The target is an Hsp20/alpha crystallin family protein from unclassified candidate division Zixibacteria.

Target sequence: MNMKDKKRRNQMYLEFYSQVYAPPVEIEESKNGYRISMELPGSLRDDIKVWAEQGILTITGEKKAPFSDSEEEKGSRLMAERVFGKFSRSFQLPEDADTSRIEANFDNGILTVEIPKSEKAKPKDIRIN

Starting minibinder: SKEKILKIAEKIFKIKRKRNKKEFEEAKKKGLNPIVEVEIYPLERDKKGKLVAVSPGTVKMYF

This is the structural model for those sequences.
Amino acid sequence: MNMKDKKRRNQMYLEFYSQVYAPPVEIEESKNGYRISMELPGSLRDDIKVWAEQGILTITGEKKAPFSDSEEEKGSRLMAERVFGKFSRSFQLPEDADTSRIEANFDNGILTVEIPKSEKAKPKDIRIN
Amino acid sequence: SKEKILKIAEKIFKIKRKRNKKEFEEAKKKGLNPIVEVEIYPLERDKKGKLVAVSPGTVKMYF
Repeated sequence: MNMKDKKRRNQMYLEFYSQVYAPPVEIEESKNGYRISMELPGSLRDDIKVWAEQGILTITGEKKAPFSDSEEEKGSRLMAERVFGKFSRSFQLPEDADTSRIEANFDNGILTVEIPKSEKAKPKDIRIN
Repeated sequence: SKEKILKIAEKIFKIKRKRNKKEFEEAKKKGLNPIVEVEIYPLERDKKGKLVAVSPGTVKMYF
């Protein structure tokens, strides 16, 4: 296997693969802006970070496993279908997204990020004097 | 198109490198090759101006 040596250092390549933890996302557009919804059930708000830079929205964090490595607290896992770990998803926003006015809310395990469209992209009423 | 996707990925890579500077420097001290995985969700407008999503891509960049 030469997959790790297939690319030279500091080179980029595009590939499609399954992610270990990739929270489901929905992106919506309306007249007034964009809304990104991410399902993060069982996550803590303090373990989630959202920021925008250079037109890129990034949502990152970690969904921590609920059990300890301590023998005193260690249980027996009889079924393990939940996914845990770090996640990081980044989205190139359309040019009319106003990243200076992003609002984020985390409620019921859903992170909602709302990004208004810029004022110059909206119709303007022209005043008649 | 692959060129536009790669430009977006390069921008995201620079952002993540800057924001994770400590982690990148620590990995280099250990002799590891830091890998940045970037999921790209391209949004494009069709002929009618409607914003549509295309299939996501993942880009890996090795140091």

All structures and outcomes here come from computational prediction, and real binding may differ.

The I15V+R19G+E37D+R45P mutant, set against the starting design, is a weaker predicted binder. It has no reliable pose, so we can only ask what is given up. Binder R19 lay against target W51 and paired with E53, while binder R45 formed salt bridges with target E29 and D96. Glycine and proline can do neither job, though the blame cannot be divided among the edits. The start remains our working design.

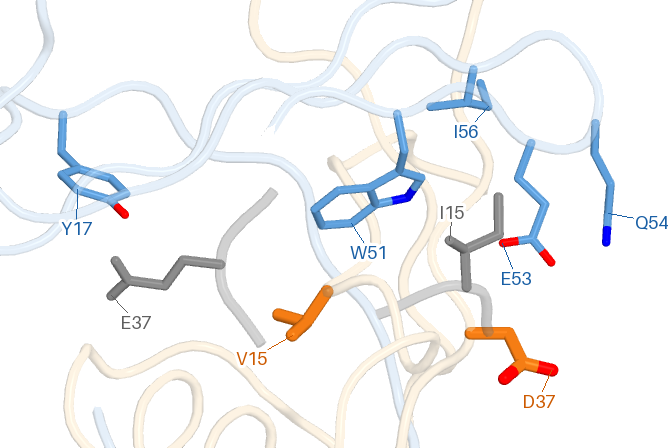
I15V and E37D laid onto the earlier pose near target Y17, W51, E53 and I56, with old side chains gray, new ones orange and target residues blue. These views use one predicted model apiece and draw its polar contacts as dashes; a bond that most other predictions lack is treated as absent in the text.

In terms of predicted binding, I12V+R19H+N20Y+V38D is an improvement over the working design. On the binder's first helix, H19 hydrogen bonds to target W51 and E53, Y20 makes a new contact with W51, and V12 still rests on target I56. On its first strand, D38 hydrogen bonds to target S88 and S90, where valine had no lasting contact. Rings beside a tryptophan and a carboxylate beside serines both make chemical sense, but neither is tested alone. All four edits carry forward.

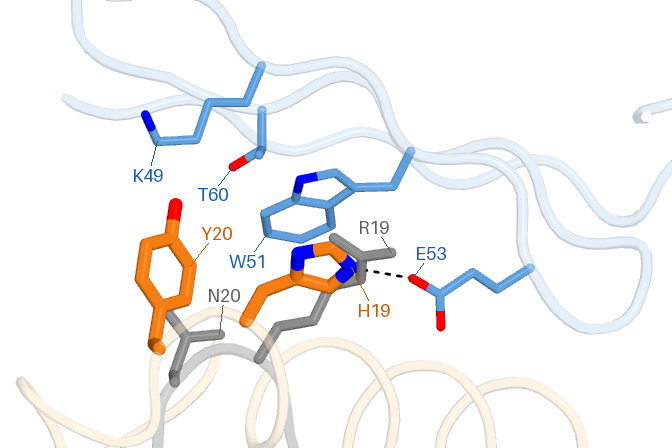
R19H and N20Y with target K49, W51, E53 and T60.

Now take H19D. This binder is predicted to bind far more weakly than the working design, and it cannot be placed with confidence. Aspartate removes the ring that lay against target W51 and would bring a negative charge up to target E53, both plausible reasons for the loss. We keep histidine.

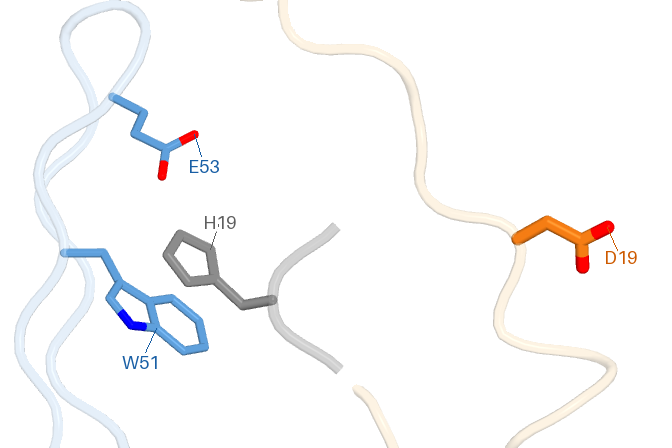
H19D laid onto the earlier pose beside target W51 and E53.

Y62N is expected to leave the binder on par with the working design. In the binder's third strand, tyrosine leaned on target Y13, whereas asparagine hydrogen bonds to target Q11. One contact seems to substitute for the other, and we stay with tyrosine.

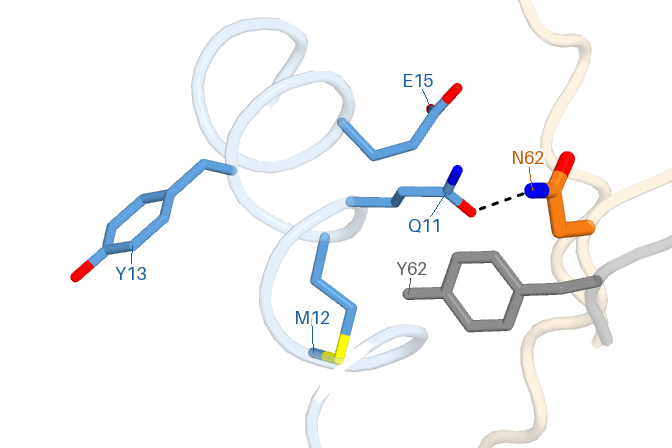
Y62N with target Q11, M12, Y13 and E15.

The I15Y+P56Y+K60A+M61F mutant is a much weaker binder in the prediction, with no trustworthy pose. Binder I15, P56 and M61 touched target I56, F16 and M12 respectively, and each becomes a bulky aromatic, while K60A removes the side chain that met target Y17. Crowding is one possible explanation. We discard the set.

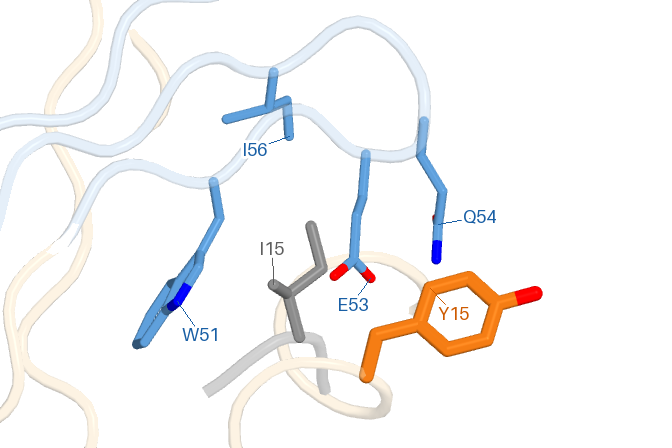
I15Y laid onto the earlier pose near target W51, E53, Q54 and I56.

For modelled binding, N33Q is a step forward. Neither amide in this binder loop holds a steady target contact, so the local picture doesn't explain the gain. Elsewhere, binder D38 gains a hydrogen bond to the backbone of target R89, and binder R45 pairs with target D96, while binder H19 loses its hydrogen bond to W51. Q33 joins the working design.

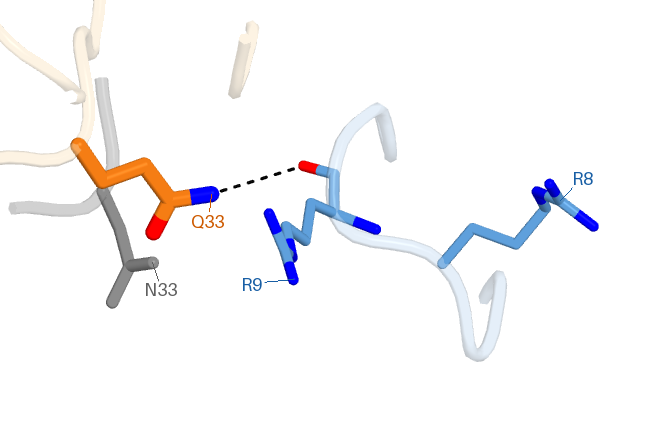
N33Q with target R8 and R9.

Next we evaluate H19Y. It is predicted to bind about as strongly as the working design. Tyrosine keeps the contact with target W51 but drops the hydrogen bond to E53, suggesting that a ring against the tryptophan matters more than that bond. Histidine stays.

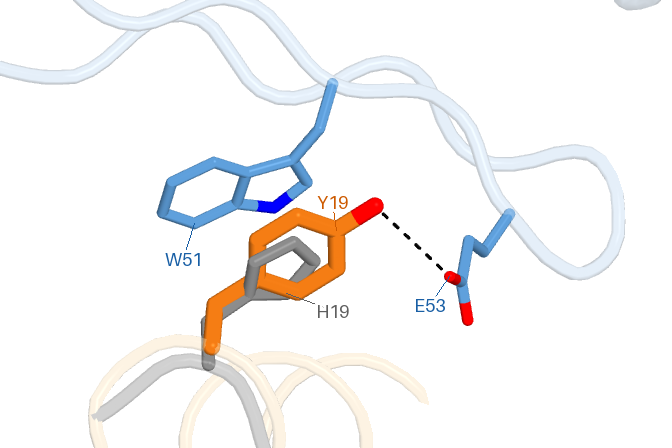
H19Y beside target W51 and E53.

K16T presumably makes the binder superior to the working design. Lysine reached from the binder's helix to target W51 and S88, whereas threonine only grazes W51. Meanwhile, binder Y20 gains contacts with target K49 and T60. Perhaps the shorter side chain lets that nearby ring settle in. We carry T16 forward.

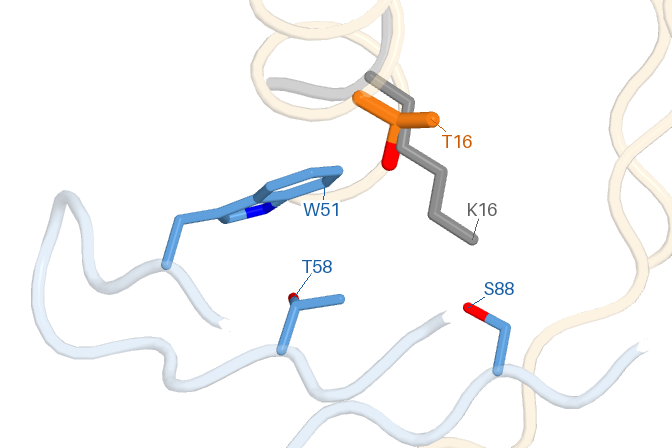
K16T with target W51, T58 and S88.

Set against the working design, E10K+I15Q+Y20F+E37D is a far weaker predicted binder, and its placement is uncertain. Binder E10 had a salt bridge with target R9, which lysine would turn into a meeting of like charges. The helix also loses the hydroxyl of Y20 and a nonpolar contact with target W51 from I15. Any of these might contribute, and none is kept.

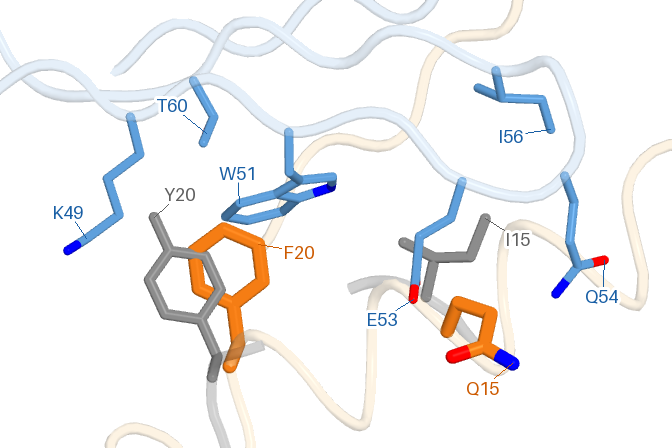
Y20F and I15Q laid onto the earlier pose near target K49, W51, E53 and T60.

In predicted binding, L6W is neither a gain nor a loss. Leucine, early in the binder's helix, touched target R9 and L14, and tryptophan extends this to K7 and M12. Covering more of the target evidently need not help, so leucine remains.

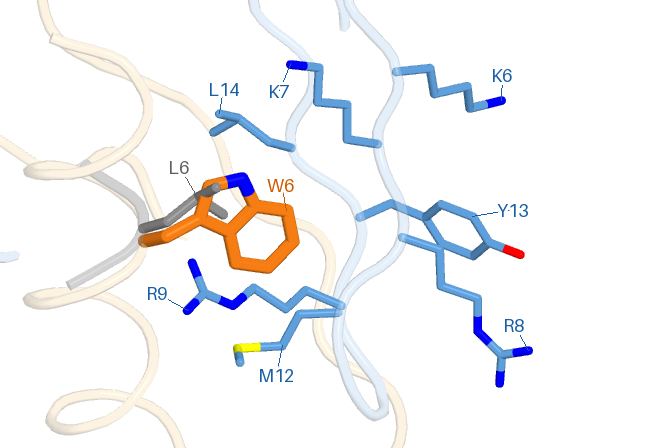
L6W with target K7, R9, M12 and L14.

Consider H19V+D38V+I40V+K60R. This binder is computed to bind much more weakly than the working design, and its pose shifts. V19 still touches target W51 but cannot hydrogen bond to E53, and V38 gives up the hydrogen bonds to target S88 and S90. Binder position 60 also loses its backbone pairing with target Y13. Losing so many polar links probably hurts, and we drop these edits.

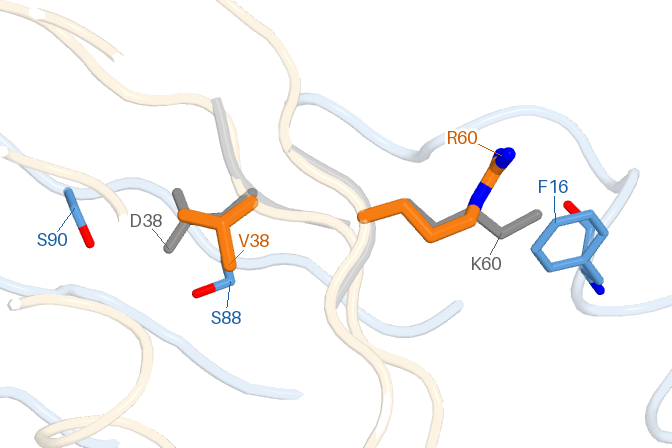
D38V and K60R near target F16, S88 and S90, with the old binder laid onto the new pose.

K18E+E37K+L43F+T58A is expected to make the binder far inferior to the working design, and no dependable pose emerges. Binder K18 paired with target E53, which glutamate would tend to repel. Binder L43 sat against target I27 and Q92, where phenylalanine may fit poorly. These remain suspects only, and the working design stands.

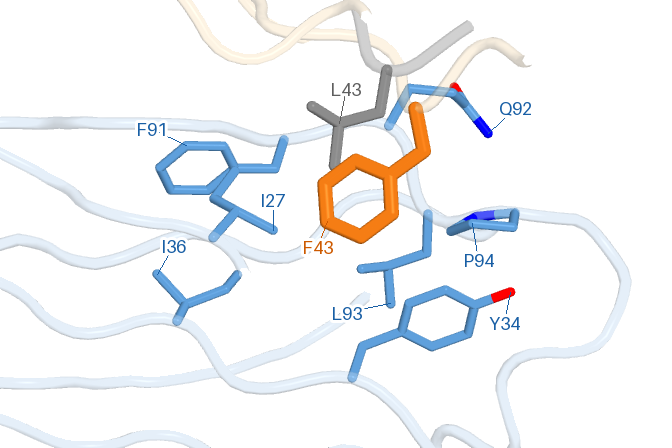
L43F with target I27, F91, Q92 and P94.

The I15G+E37D+P42L+A53V mutant is a stronger predicted binder than the working design. Where glutamate made only glancing contact, D37 hydrogen bonds to target Y17 and Q19, the latter through its own backbone. V53, in the binder's second strand, adds a nonpolar contact with target I27. G15 largely withdraws from the target, and L42, like the proline before it, just brushes target Q92. Notice that E37D also appeared in losing mutants, so we cannot credit it alone. We adopt all four.

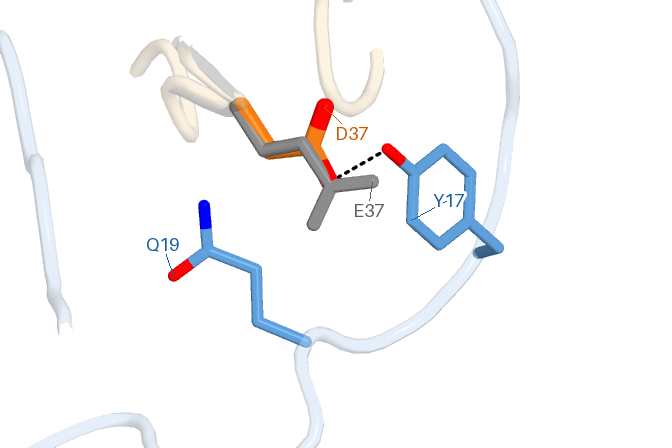
E37D with target Y17 and Q19.

In terms of predicted binding, K11L+E23D+D37L+I40F is a step backward. The shorter D23 loses the salt bridge to target K49, and L37 loses the hydrogen bonds to target Y17 and Q19. L11 keeps its neighbors and F40 meets target S90, but the pose shifts and binder V12 leaves target I56 and S90. The new contacts apparently fail to compensate, and we set the mutant aside.

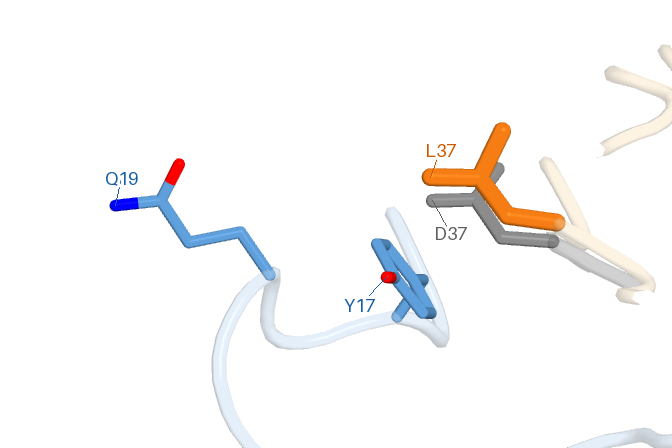
D37L with target Y17 and Q19.

Now we evaluate S55F. It is modelled to bind about as strongly as the working design. Neither residue in this binder loop engages the target consistently, which fits the lack of change. We keep serine.

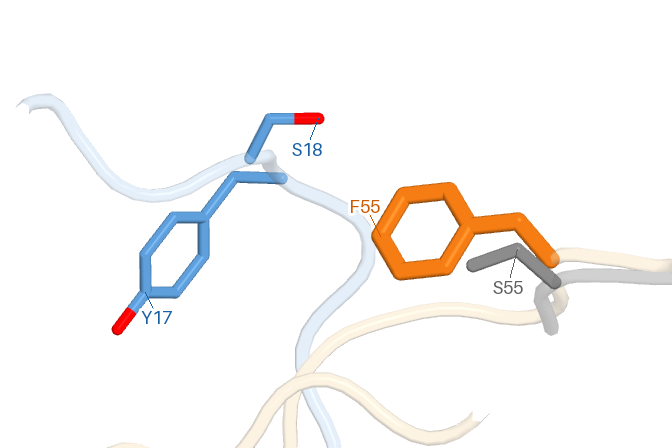
S55F with target Y17 and S18.

H19N+D37L+Y41F+L43N presumably leaves the binder far inferior to the working design, with no credible pose. The edits remove the ring beside target W51, the carboxylate beside Y17, and the hydroxyl that could bond to R89. They also put a polar amide where binder L43 nestled among target I27, F91 and P94. Each is a plausible cost, and none carries forward.

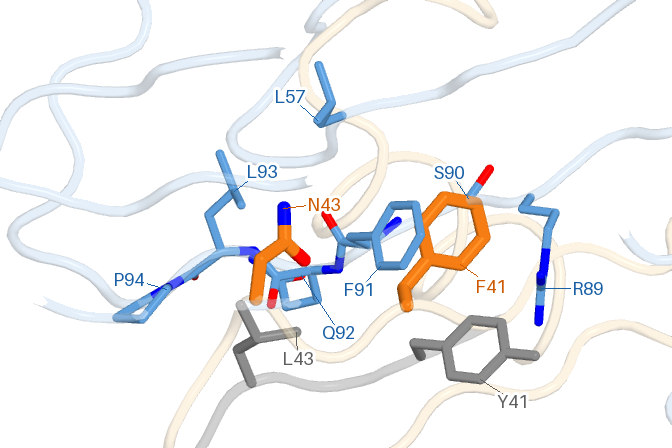
L43N and Y41F laid onto the earlier pose near target R89, F91, Q92 and P94.

Against the working design, I5Y+I40H+K60F+Y62W is a much weaker predicted binder, again without a reliable placement. Binder I5 touched target L14, and binder K60 and Y62 lay along target Y13. Larger rings might disturb this region, but the contacts don't single out a cause. We leave these edits out.

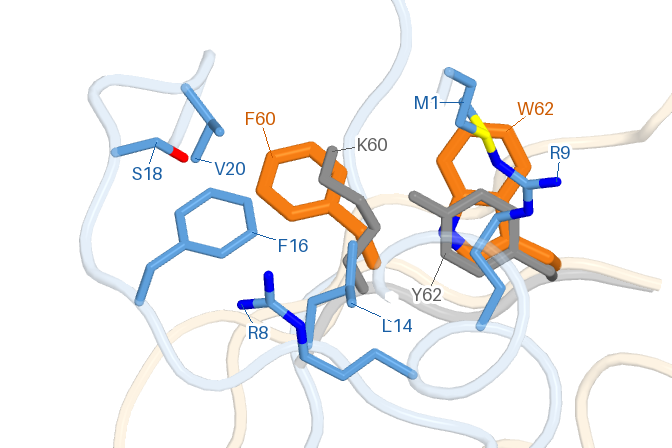
K60F and Y62W with target R8, R9, L14 and F16.

For predicted binding, V12S is a large step backward, and the pose becomes uncertain. Valine in the binder's helix sat against target I56 and S90. Both isoleucine and valine support a modelled complex here, so the small, polar serine probably removes a needed hydrophobic contact. Valine stays.

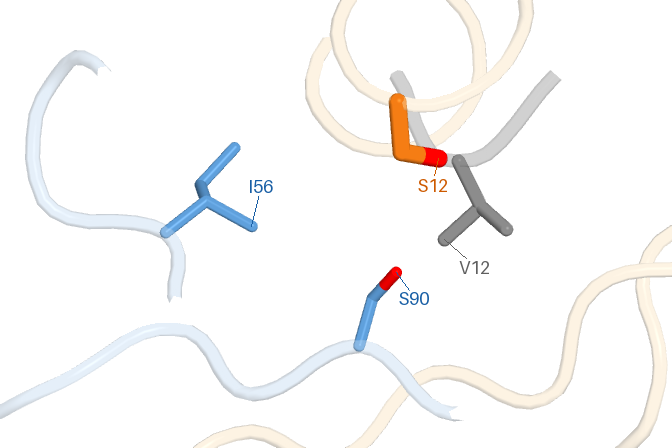
V12S with target I56 and S90.

The best design overall is therefore the start plus I12V+I15G+K16T+R19H+N20Y+N33Q+E37D+V38D+P42L+A53V. Its predicted binding is far better than the start's, and its interface is modelled with confidence.

Final sequence: SKEKILKIAEKVFKGTRKHYKKEFEEAKKKGLQPIVDDEIYLLERDKKGKLVVVSPGTVKMYF

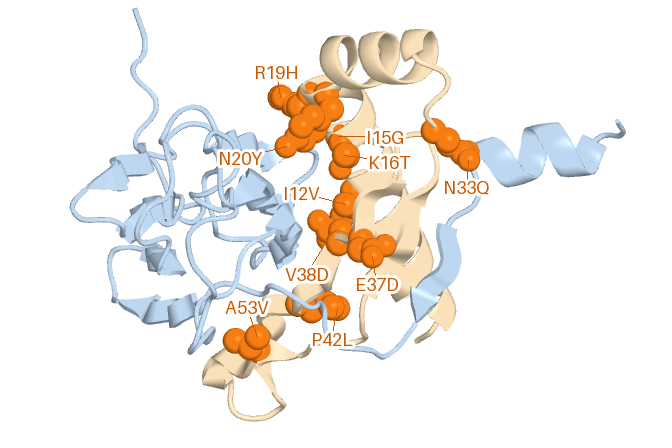
The final complex, with the target pale blue, the binder pale orange and side chains that differ from the start as orange spheres.

So what does this target want? The predictions favor backbone pairing in two places: binder 39, 41 and 43 along target S88, S90 and Q92, and binder 58 and 60 along target E15 and Y13. On the helix, the single edits favor a branched nonpolar side chain at 12 against target I56, a ring at 19 against W51, and threonine over lysine at 16. Glutamine at 33 is also preferred, for unclear reasons.

With less direct evidence, the predictions favor tyrosine at binder 20 beside target W51, aspartates at 37 and 38 for target Y17, S88 and S90, and nonpolar contact from 41, 43 and 53 with the target's I27, F91 and P94 patch. Complementary charges complete the interface: binder K18 with target E53, E23 with K49, E39 with R89, and R45 with E29 and D96. They argue against serine at 12, an acid facing target E53, and removing several hydrogen bonds at once, and they show no benefit from extra bulk at binder 6 or 55.